How does a small helical protein grip a surface crowded with arginines? This site on YhcF, a GntR-family DNA-binding transcriptional regulator from Actinomycetota, set those long, positively charged side chains around a patch of leucine, tyrosine and phenylalanine. A binder had to accommodate both charge and nonpolar surface, with water competing for every polar group.

Here is the target: MRWTVDHSSRETLPLQIVACVRRGVASGELAVGERLPPAAELAEALSVDRNTVLAAYRRLRDDGVLEFRRGRGARVASSVTEPSPVTEAATTLVAVARRHGLGRQDLIRLIERLT

And here is the starting design, a 94-residue minibinder: MSRLEELEEALDAVDDIAGWFEEVFISGYDESGGEWWDPLYEEIKEKIPNEELEKIFKENKGNPIKVYELLIKLAENLEKKVEELREEEEKENQ

Modelled complex:
């Protein structure tokens, strides 16, 4: 799992960390039940305030992406839907579409025609 | 809902809250201002599944170490009750 933040971004640091976790879950790099770094360790690694990471972890908990258990830290929640073959195919479609100049609306129309 | 299912849900909720408290309060939370304790309590109280959890938070507001200690004791007690009831159900199904 690759963790990165951009201090010059307009998106807040907590939301960037939330996005990292969501991408990891969607890609399958973070599996259901997989432990995330303790907030203090991640904060040190990213050179951000510990409360920044805690805000992100709280948001992810509230969204049902993470769960906490005594002595087990933050883990990807058992209720999270693992990336399906459909999600993986959709990710590939988006990448191919961008290479061929297709935007969001083009993809929406394509899916509407195929379904 | 069965008695066992109720206890298991209560244990799950207490375990989730205690684990969150470990991450936030026990593992080195910065106390600068303490301003987010009140929002955390307000959020958690709406997710507390039973009166015992609500009492722990209401009676120990502002003392996260005490809240954590009580959550651990409650989780341990719930675990014992769940295990006892599971064993009773296994004996009844033999």

Let's follow the candidates, each made by editing the running best. All the structures and binding effects we'll see were computed by a prediction model, and none was measured at the bench.

## Candidate 1: D16N

In the binder's first helix, D16 formed a salt bridge with target R61 and a hydrogen bond to the backbone of target F68. D16N removed its charge while roughly preserving its shape.

The predicted stability of the complex was essentially unchanged, and the starting design stayed. N16 only grazed target R61, E67 and F68, suggesting that the aspartate's bonds contributed little at this stage.

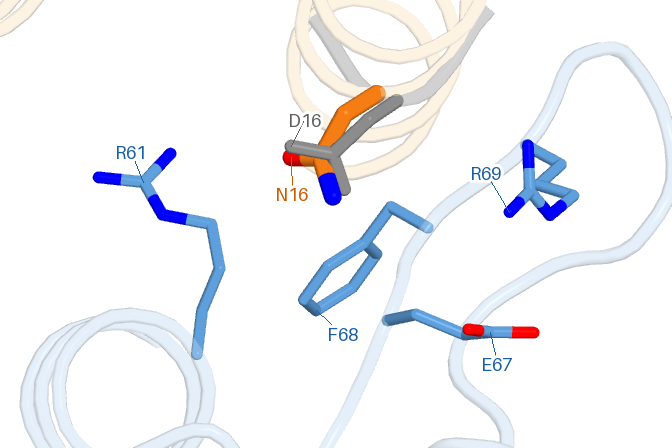
D16N beside target R61, E67, F68 and R69, with the old side chain gray, the new one orange and target residues blue. Dashes in these pictures mark polar contacts in a single prediction; the text goes by what most predictions agree on, which may be fewer bonds.

## Candidate 2: E43Q

E43Q neutralized a second-helix glutamate that paired with target R58 but also sat near the like charge of target D62.

This edit was predicted to destabilize the complex. The model could no longer place the binder with confidence, so I can only suggest that the attraction had outweighed the repulsion.

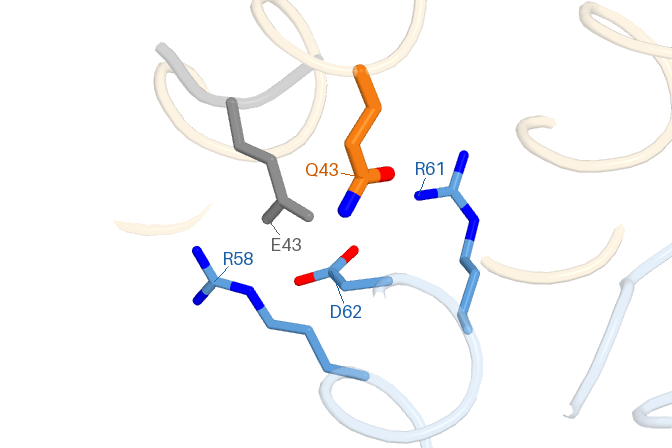
E43Q, laid onto the earlier pose, with target R58, R61 and D62.

## Candidate 3: G28W

The binder's loop residue G28 hydrogen-bonded to target R50 through its backbone. G28W gave it a large aromatic side chain.

A less stable complex was predicted, with no reliable binding arrangement. Perhaps the loop needed glycine's flexibility, or lacked room for the ring.

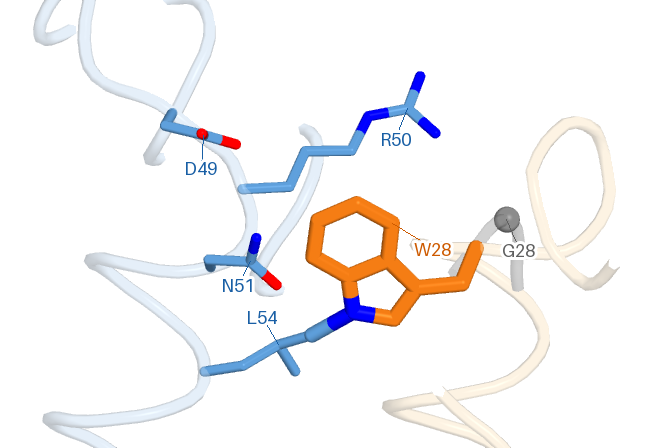
G28W with target D49, R50, N51 and L54.

## Candidate 4: G19A

G19A added a single methyl group to the first helix, where glycine lightly brushed target F68, R69 and R70.

That addition was predicted to destabilize the complex severely, and the binder's placement became uncertain. Alanine usually suits a helix, so the likely trouble was a lack of space against the target's loop.

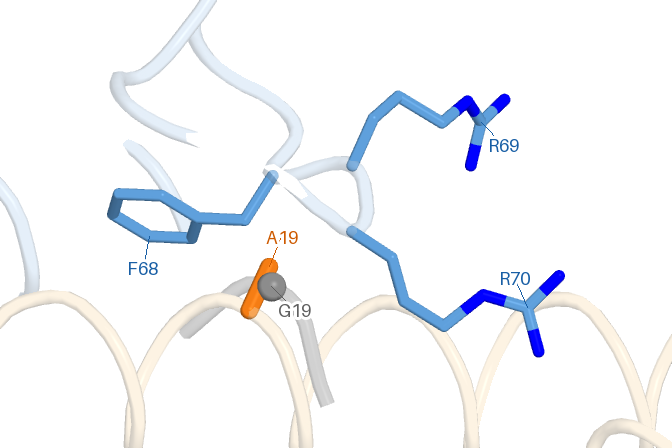
G19A with target F68, R69 and R70.

## Candidate 5: E22D

Also in the first helix, E22 rested against target R70 and hydrogen-bonded to the backbone of target G71. E22D kept the charge but shortened the side chain by one carbon.

The edit was predicted to stabilize the complex greatly, and this candidate became the running best. D22 merely skimmed target G71, while binder V24 gained a backbone hydrogen bond to target R50 and packing against target L54. Binder D16 lost its bond to target F68, and binder E43 no longer lay near target D62. The shorter acid may have let the binder settle into a better overall fit.

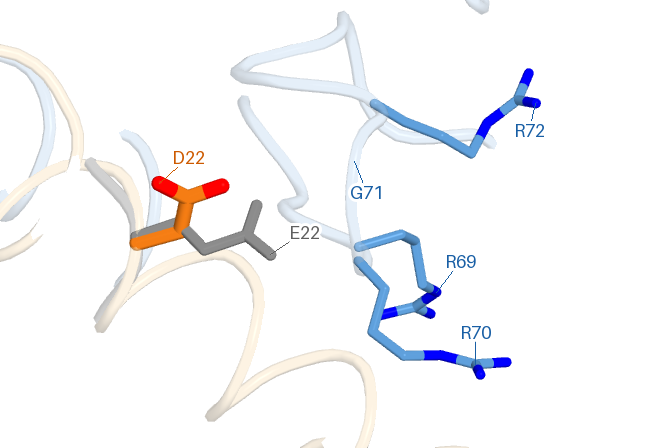
E22D with target R69, R70, G71 and R72.

## Candidate 6: G34L

With E22D carried forward, G34L replaced a second-helix glycine that had no consistent contact with the target.

Leucine was predicted to stabilize the complex, making E22D/G34L the running best. L34 made no lasting target contact either, so the contacts offered no explanation. Leucine favors helices more than glycine does, and may have steadied the binder itself.

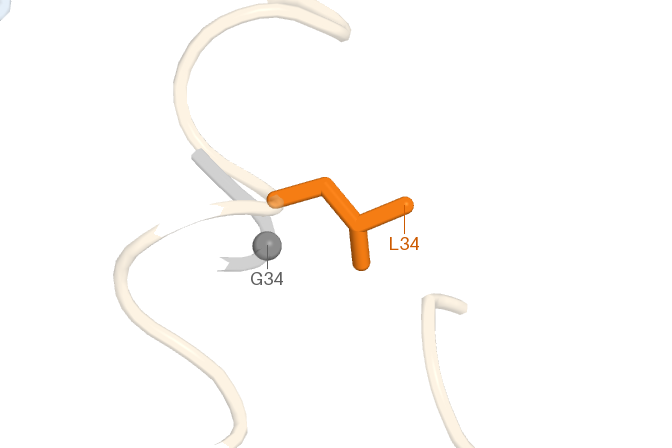
G34L, with no target residue near enough to draw.

## Candidate 7: D15W

First-helix D15 lay against target R69 and R70, engaging the latter through both a salt bridge and a hydrogen bond to its backbone. D15W exchanged the acid for an indole ring.

The prediction was a sharply destabilized complex, without a trustworthy pose. Tryptophan can stack on arginine, but that probably could not replace a compact carboxylate's bonds.

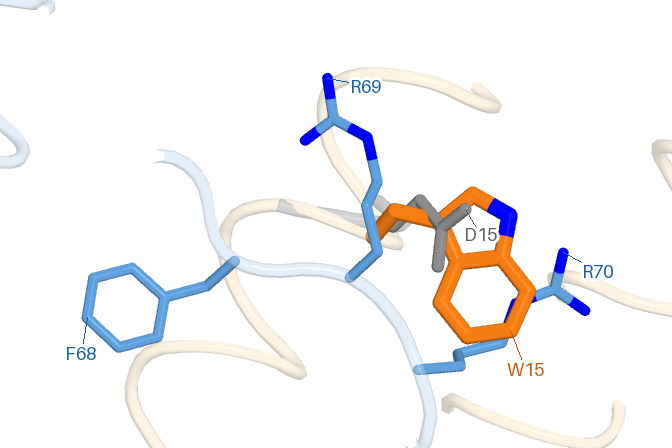
D15W, overlaid on the earlier pose, with target F68, R69 and R70.

## Candidate 8: A75H

From the binder's fourth helix, A75 pressed against target R70. A75H put a polar ring in place of its methyl group.

Histidine was predicted to be strongly destabilizing, and the model found no convincing way to dock the binder. The ring plausibly took up space that the arginine needed.

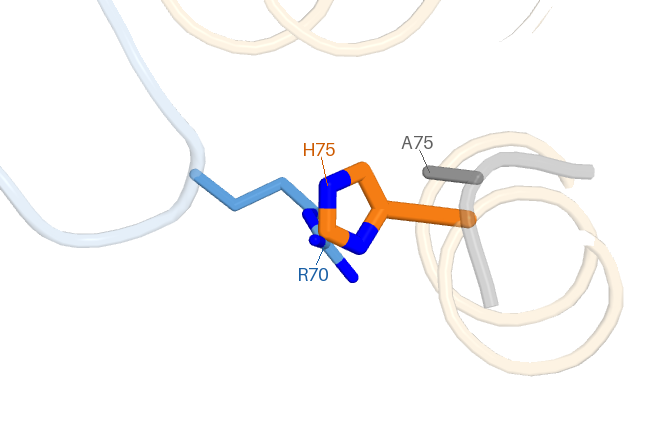
A75H, placed on the earlier pose, with target R70.

## Candidate 9: I26A

I26A trimmed an isoleucine at the end of the first helix that had no regular partner on the target.

It was predicted to destabilize the complex substantially. A26 also stayed clear of the target, but contacts shifted elsewhere. Binder E23 and V24 lost their backbone bonds to target R50, and binder W20 left target R61, while binder D16, A18 and D22 gained contacts with target F68, R70 and G71, respectively. I infer that the isoleucine had braced the binder's shape.

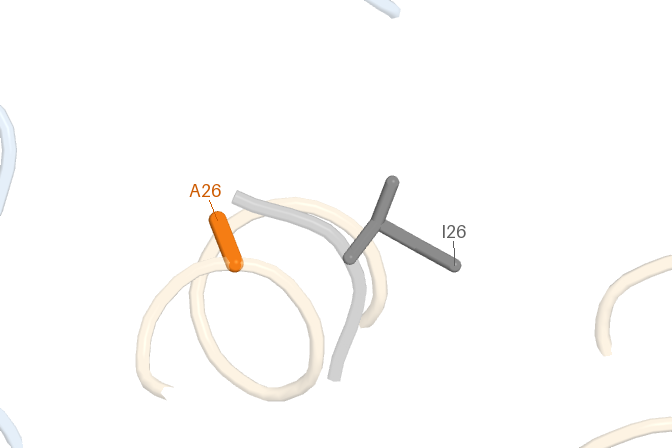
I26A, with no target residue within drawing range.

## Candidate 10: L40F

In the second helix, L40 had no persistent target contact. L40F made it larger and aromatic.

The modelled complex was destabilized. F40 did not engage the target, but binder W36 traded its packing against target A55 and R58 for target N51. Binder S32 lost its backbone bond to that asparagine, while binder E43 gained packing against target R58. The added bulk may have displaced the nearby tryptophan.

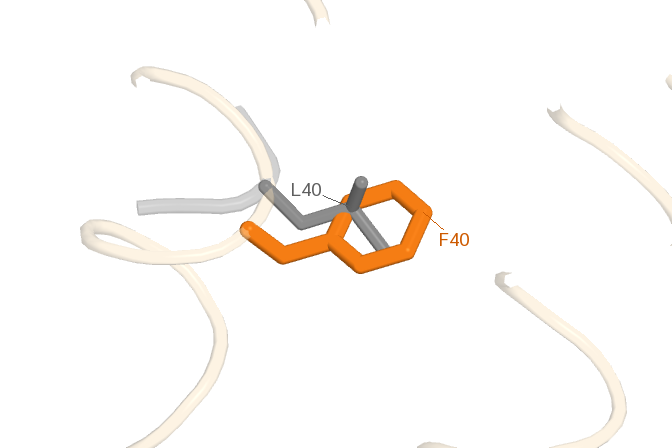
L40F, with no target residue close enough to show.

## Candidate 11: E43D

In the running best, binder E43 now formed its salt bridge with target R61. E43D shortened its reach and preserved its charge.

A large destabilization of the complex was predicted. Yet D43 bridged both R58 and R61 of the target, and binder D16 gained packing against the latter. Binder S27, however, lost its backbone bond to target R50. Perhaps the shorter acid pulled the binder out of position; an extra salt bridge was no guarantee of a better fit.

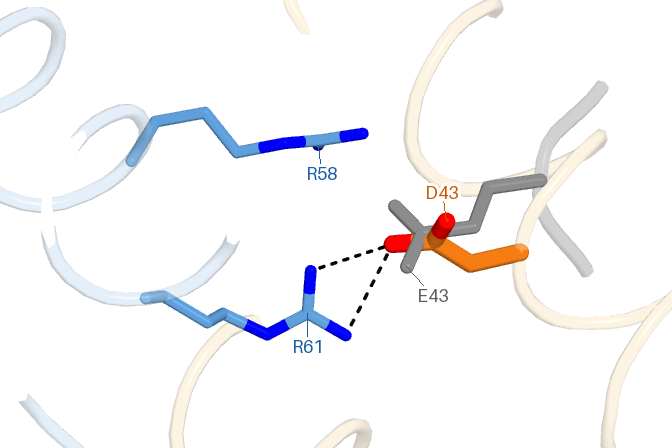
E43D with target R58 and R61.

## Candidate 12: D30S

Binder D30 sat in the loop, just within reach of target R50. D30S swapped its carboxylate for a hydroxyl.

The swap was predicted to destabilize the complex, although S30 formed a hydrogen bond to target R50. Charge attracts at a distance, and the aspartate may have offered more than that bond did.

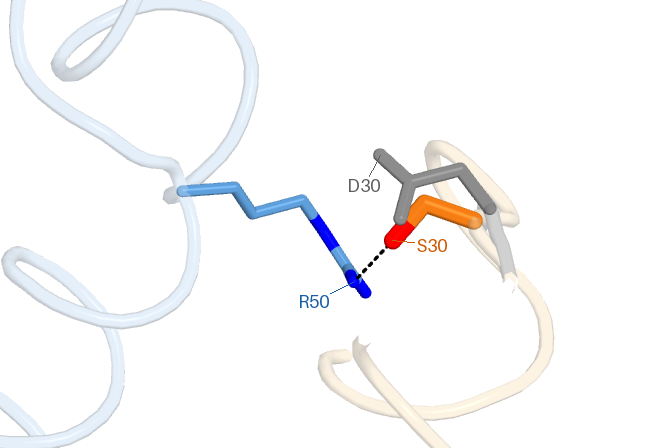
D30S with target R50.

## Candidate 13: Y68E

Y68E introduced an acid into the binder's fourth helix, where tyrosine made only glancing contact with target G71.

The complex was predicted to be far less stable, and its arrangement was unclear. So faint a contact hardly explained this; the ring may have supported the binder's own packing.

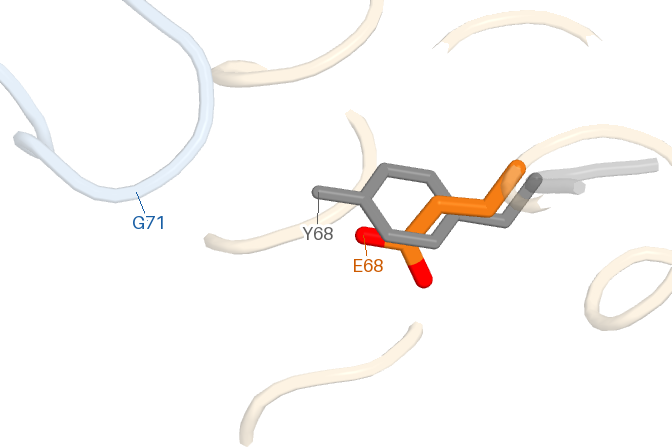
Y68E with target G71.

## Candidate 14: D16N

D16N returned, now on the E22D/G34L design, where binder D16 retained only its salt bridge to target R61.

This time it was predicted to destabilize the complex. N16 just brushed target R61, E67, F68 and R69, and binder S27 lost its backbone bond to target R50. The same edit had been neutral earlier, so the adjusted interface apparently relied more on this charge.

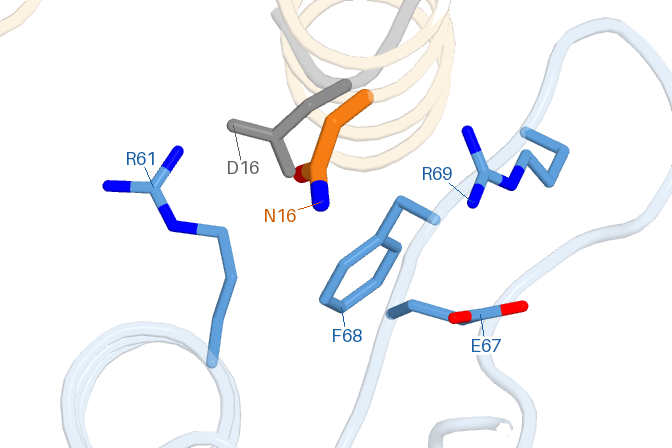
D16N with target R61, E67, F68 and R69.

## Candidate 15: W20L

First-helix W20 spread across target L54, Y57, R58, R61 and F68. W20L substituted a smaller hydrophobic side chain.

According to the prediction, this greatly destabilized the complex. L20 reached only target R61 and F68. Binder S27 lost its bond to target R50, though binder D30 gained a salt bridge there. Leucine was probably too small to cover the nonpolar patch.

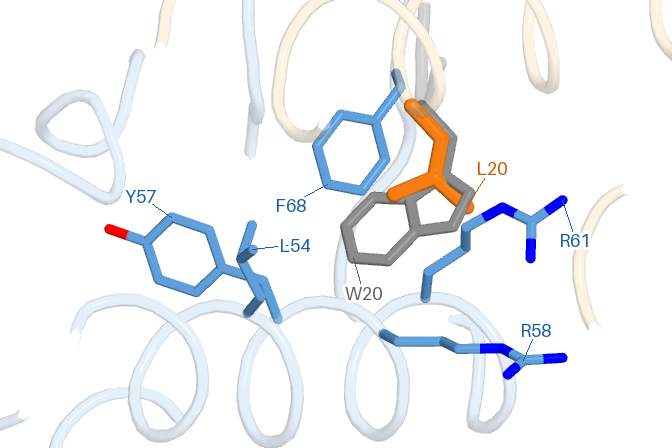
W20L with target L54, Y57, R58, R61 and F68.

## Candidate 16: E76W

Fourth-helix E76 made only marginal contact with target R70. E76W replaced its charge with aromatic bulk.

The edit was predicted to destabilize the complex heavily, leaving no dependable pose. Lost attraction or crowding near the arginine could each have been responsible.

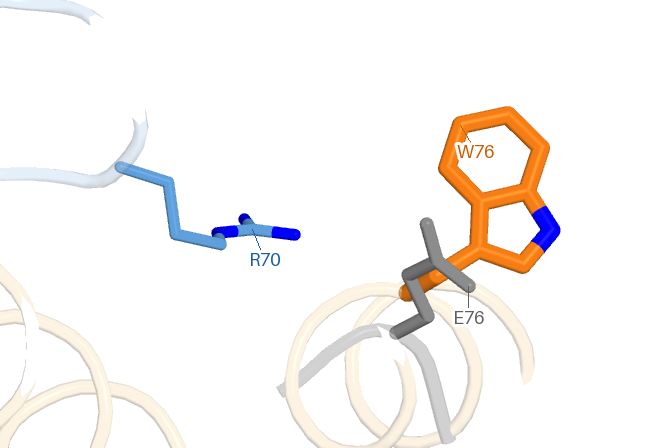
E76W, superimposed on the earlier pose, with target R70.

## Candidate 17: G33E

Near the start of the second helix, G33 lightly touched target R50 and N51. G33E placed an acid beside them.

The computed complex was markedly destabilized. E33 hydrogen-bonded to target N51, and binder D16 regained its bond to target F68. But binder S27 and G28 lost their backbone bonds to target R50, as did binder S32 to target N51. The new side chain likely kept the backbone from approaching closely.

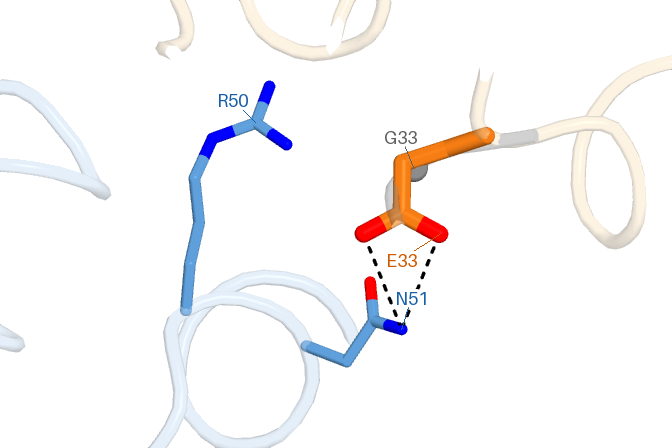
G33E with target R50 and N51.

## What the target asked for

The best design overall was E22D/G34L, predicted to form a far more stable complex than the starting design, with a confidently modelled interface.

Its sequence was: MSRLEELEEALDAVDDIAGWFDEVFISGYDESGLEWWDPLYEEIKEKIPNEELEKIFKENKGNPIKVYELLIKLAENLEKKVEELREEEEKENQ

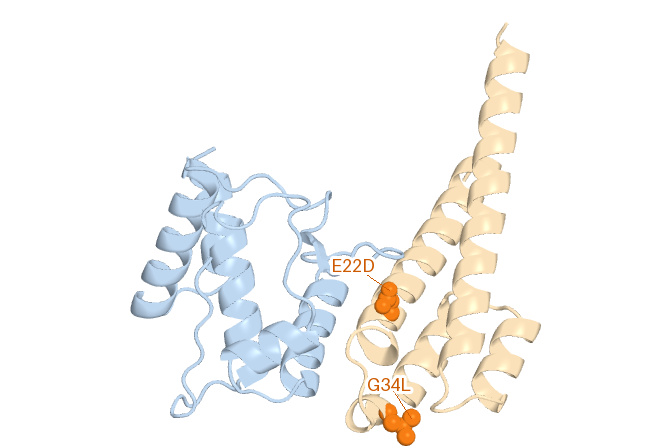
The final complex, with the target pale blue, the binder pale orange and the E22D/G34L side chains as orange spheres.

The predictions favored an aromatic center bordered by acids. Binder W20 covered the patch around target L54, Y57 and F68, with binder V24 and W36 packing alongside. The binder's D12 paired with target R69, its D15 and E79 with target R70, and its D16 and E43 with target R61. Length mattered as well as charge: aspartate was preferred at binder position 22, and glutamate at 43.

They also favored close approach. The backbones of binder E23, V24, S27 and G28 held target R50, and E23 also bonded to target A39. Binder S32, E35 and W36 held target N51, while binder I72 and the small A75 cradled target R70.

To follow these predictions, keep glycine at binder positions 19, 28 and 33, but use leucine at 34. Preserve the binder's apparent supports, I26, L40 and Y68, and its peripheral acids, D30 and E76. Avoid shrinking the central tryptophan, neutralizing the acids that face arginines, or adding bulk where the two chains run close together.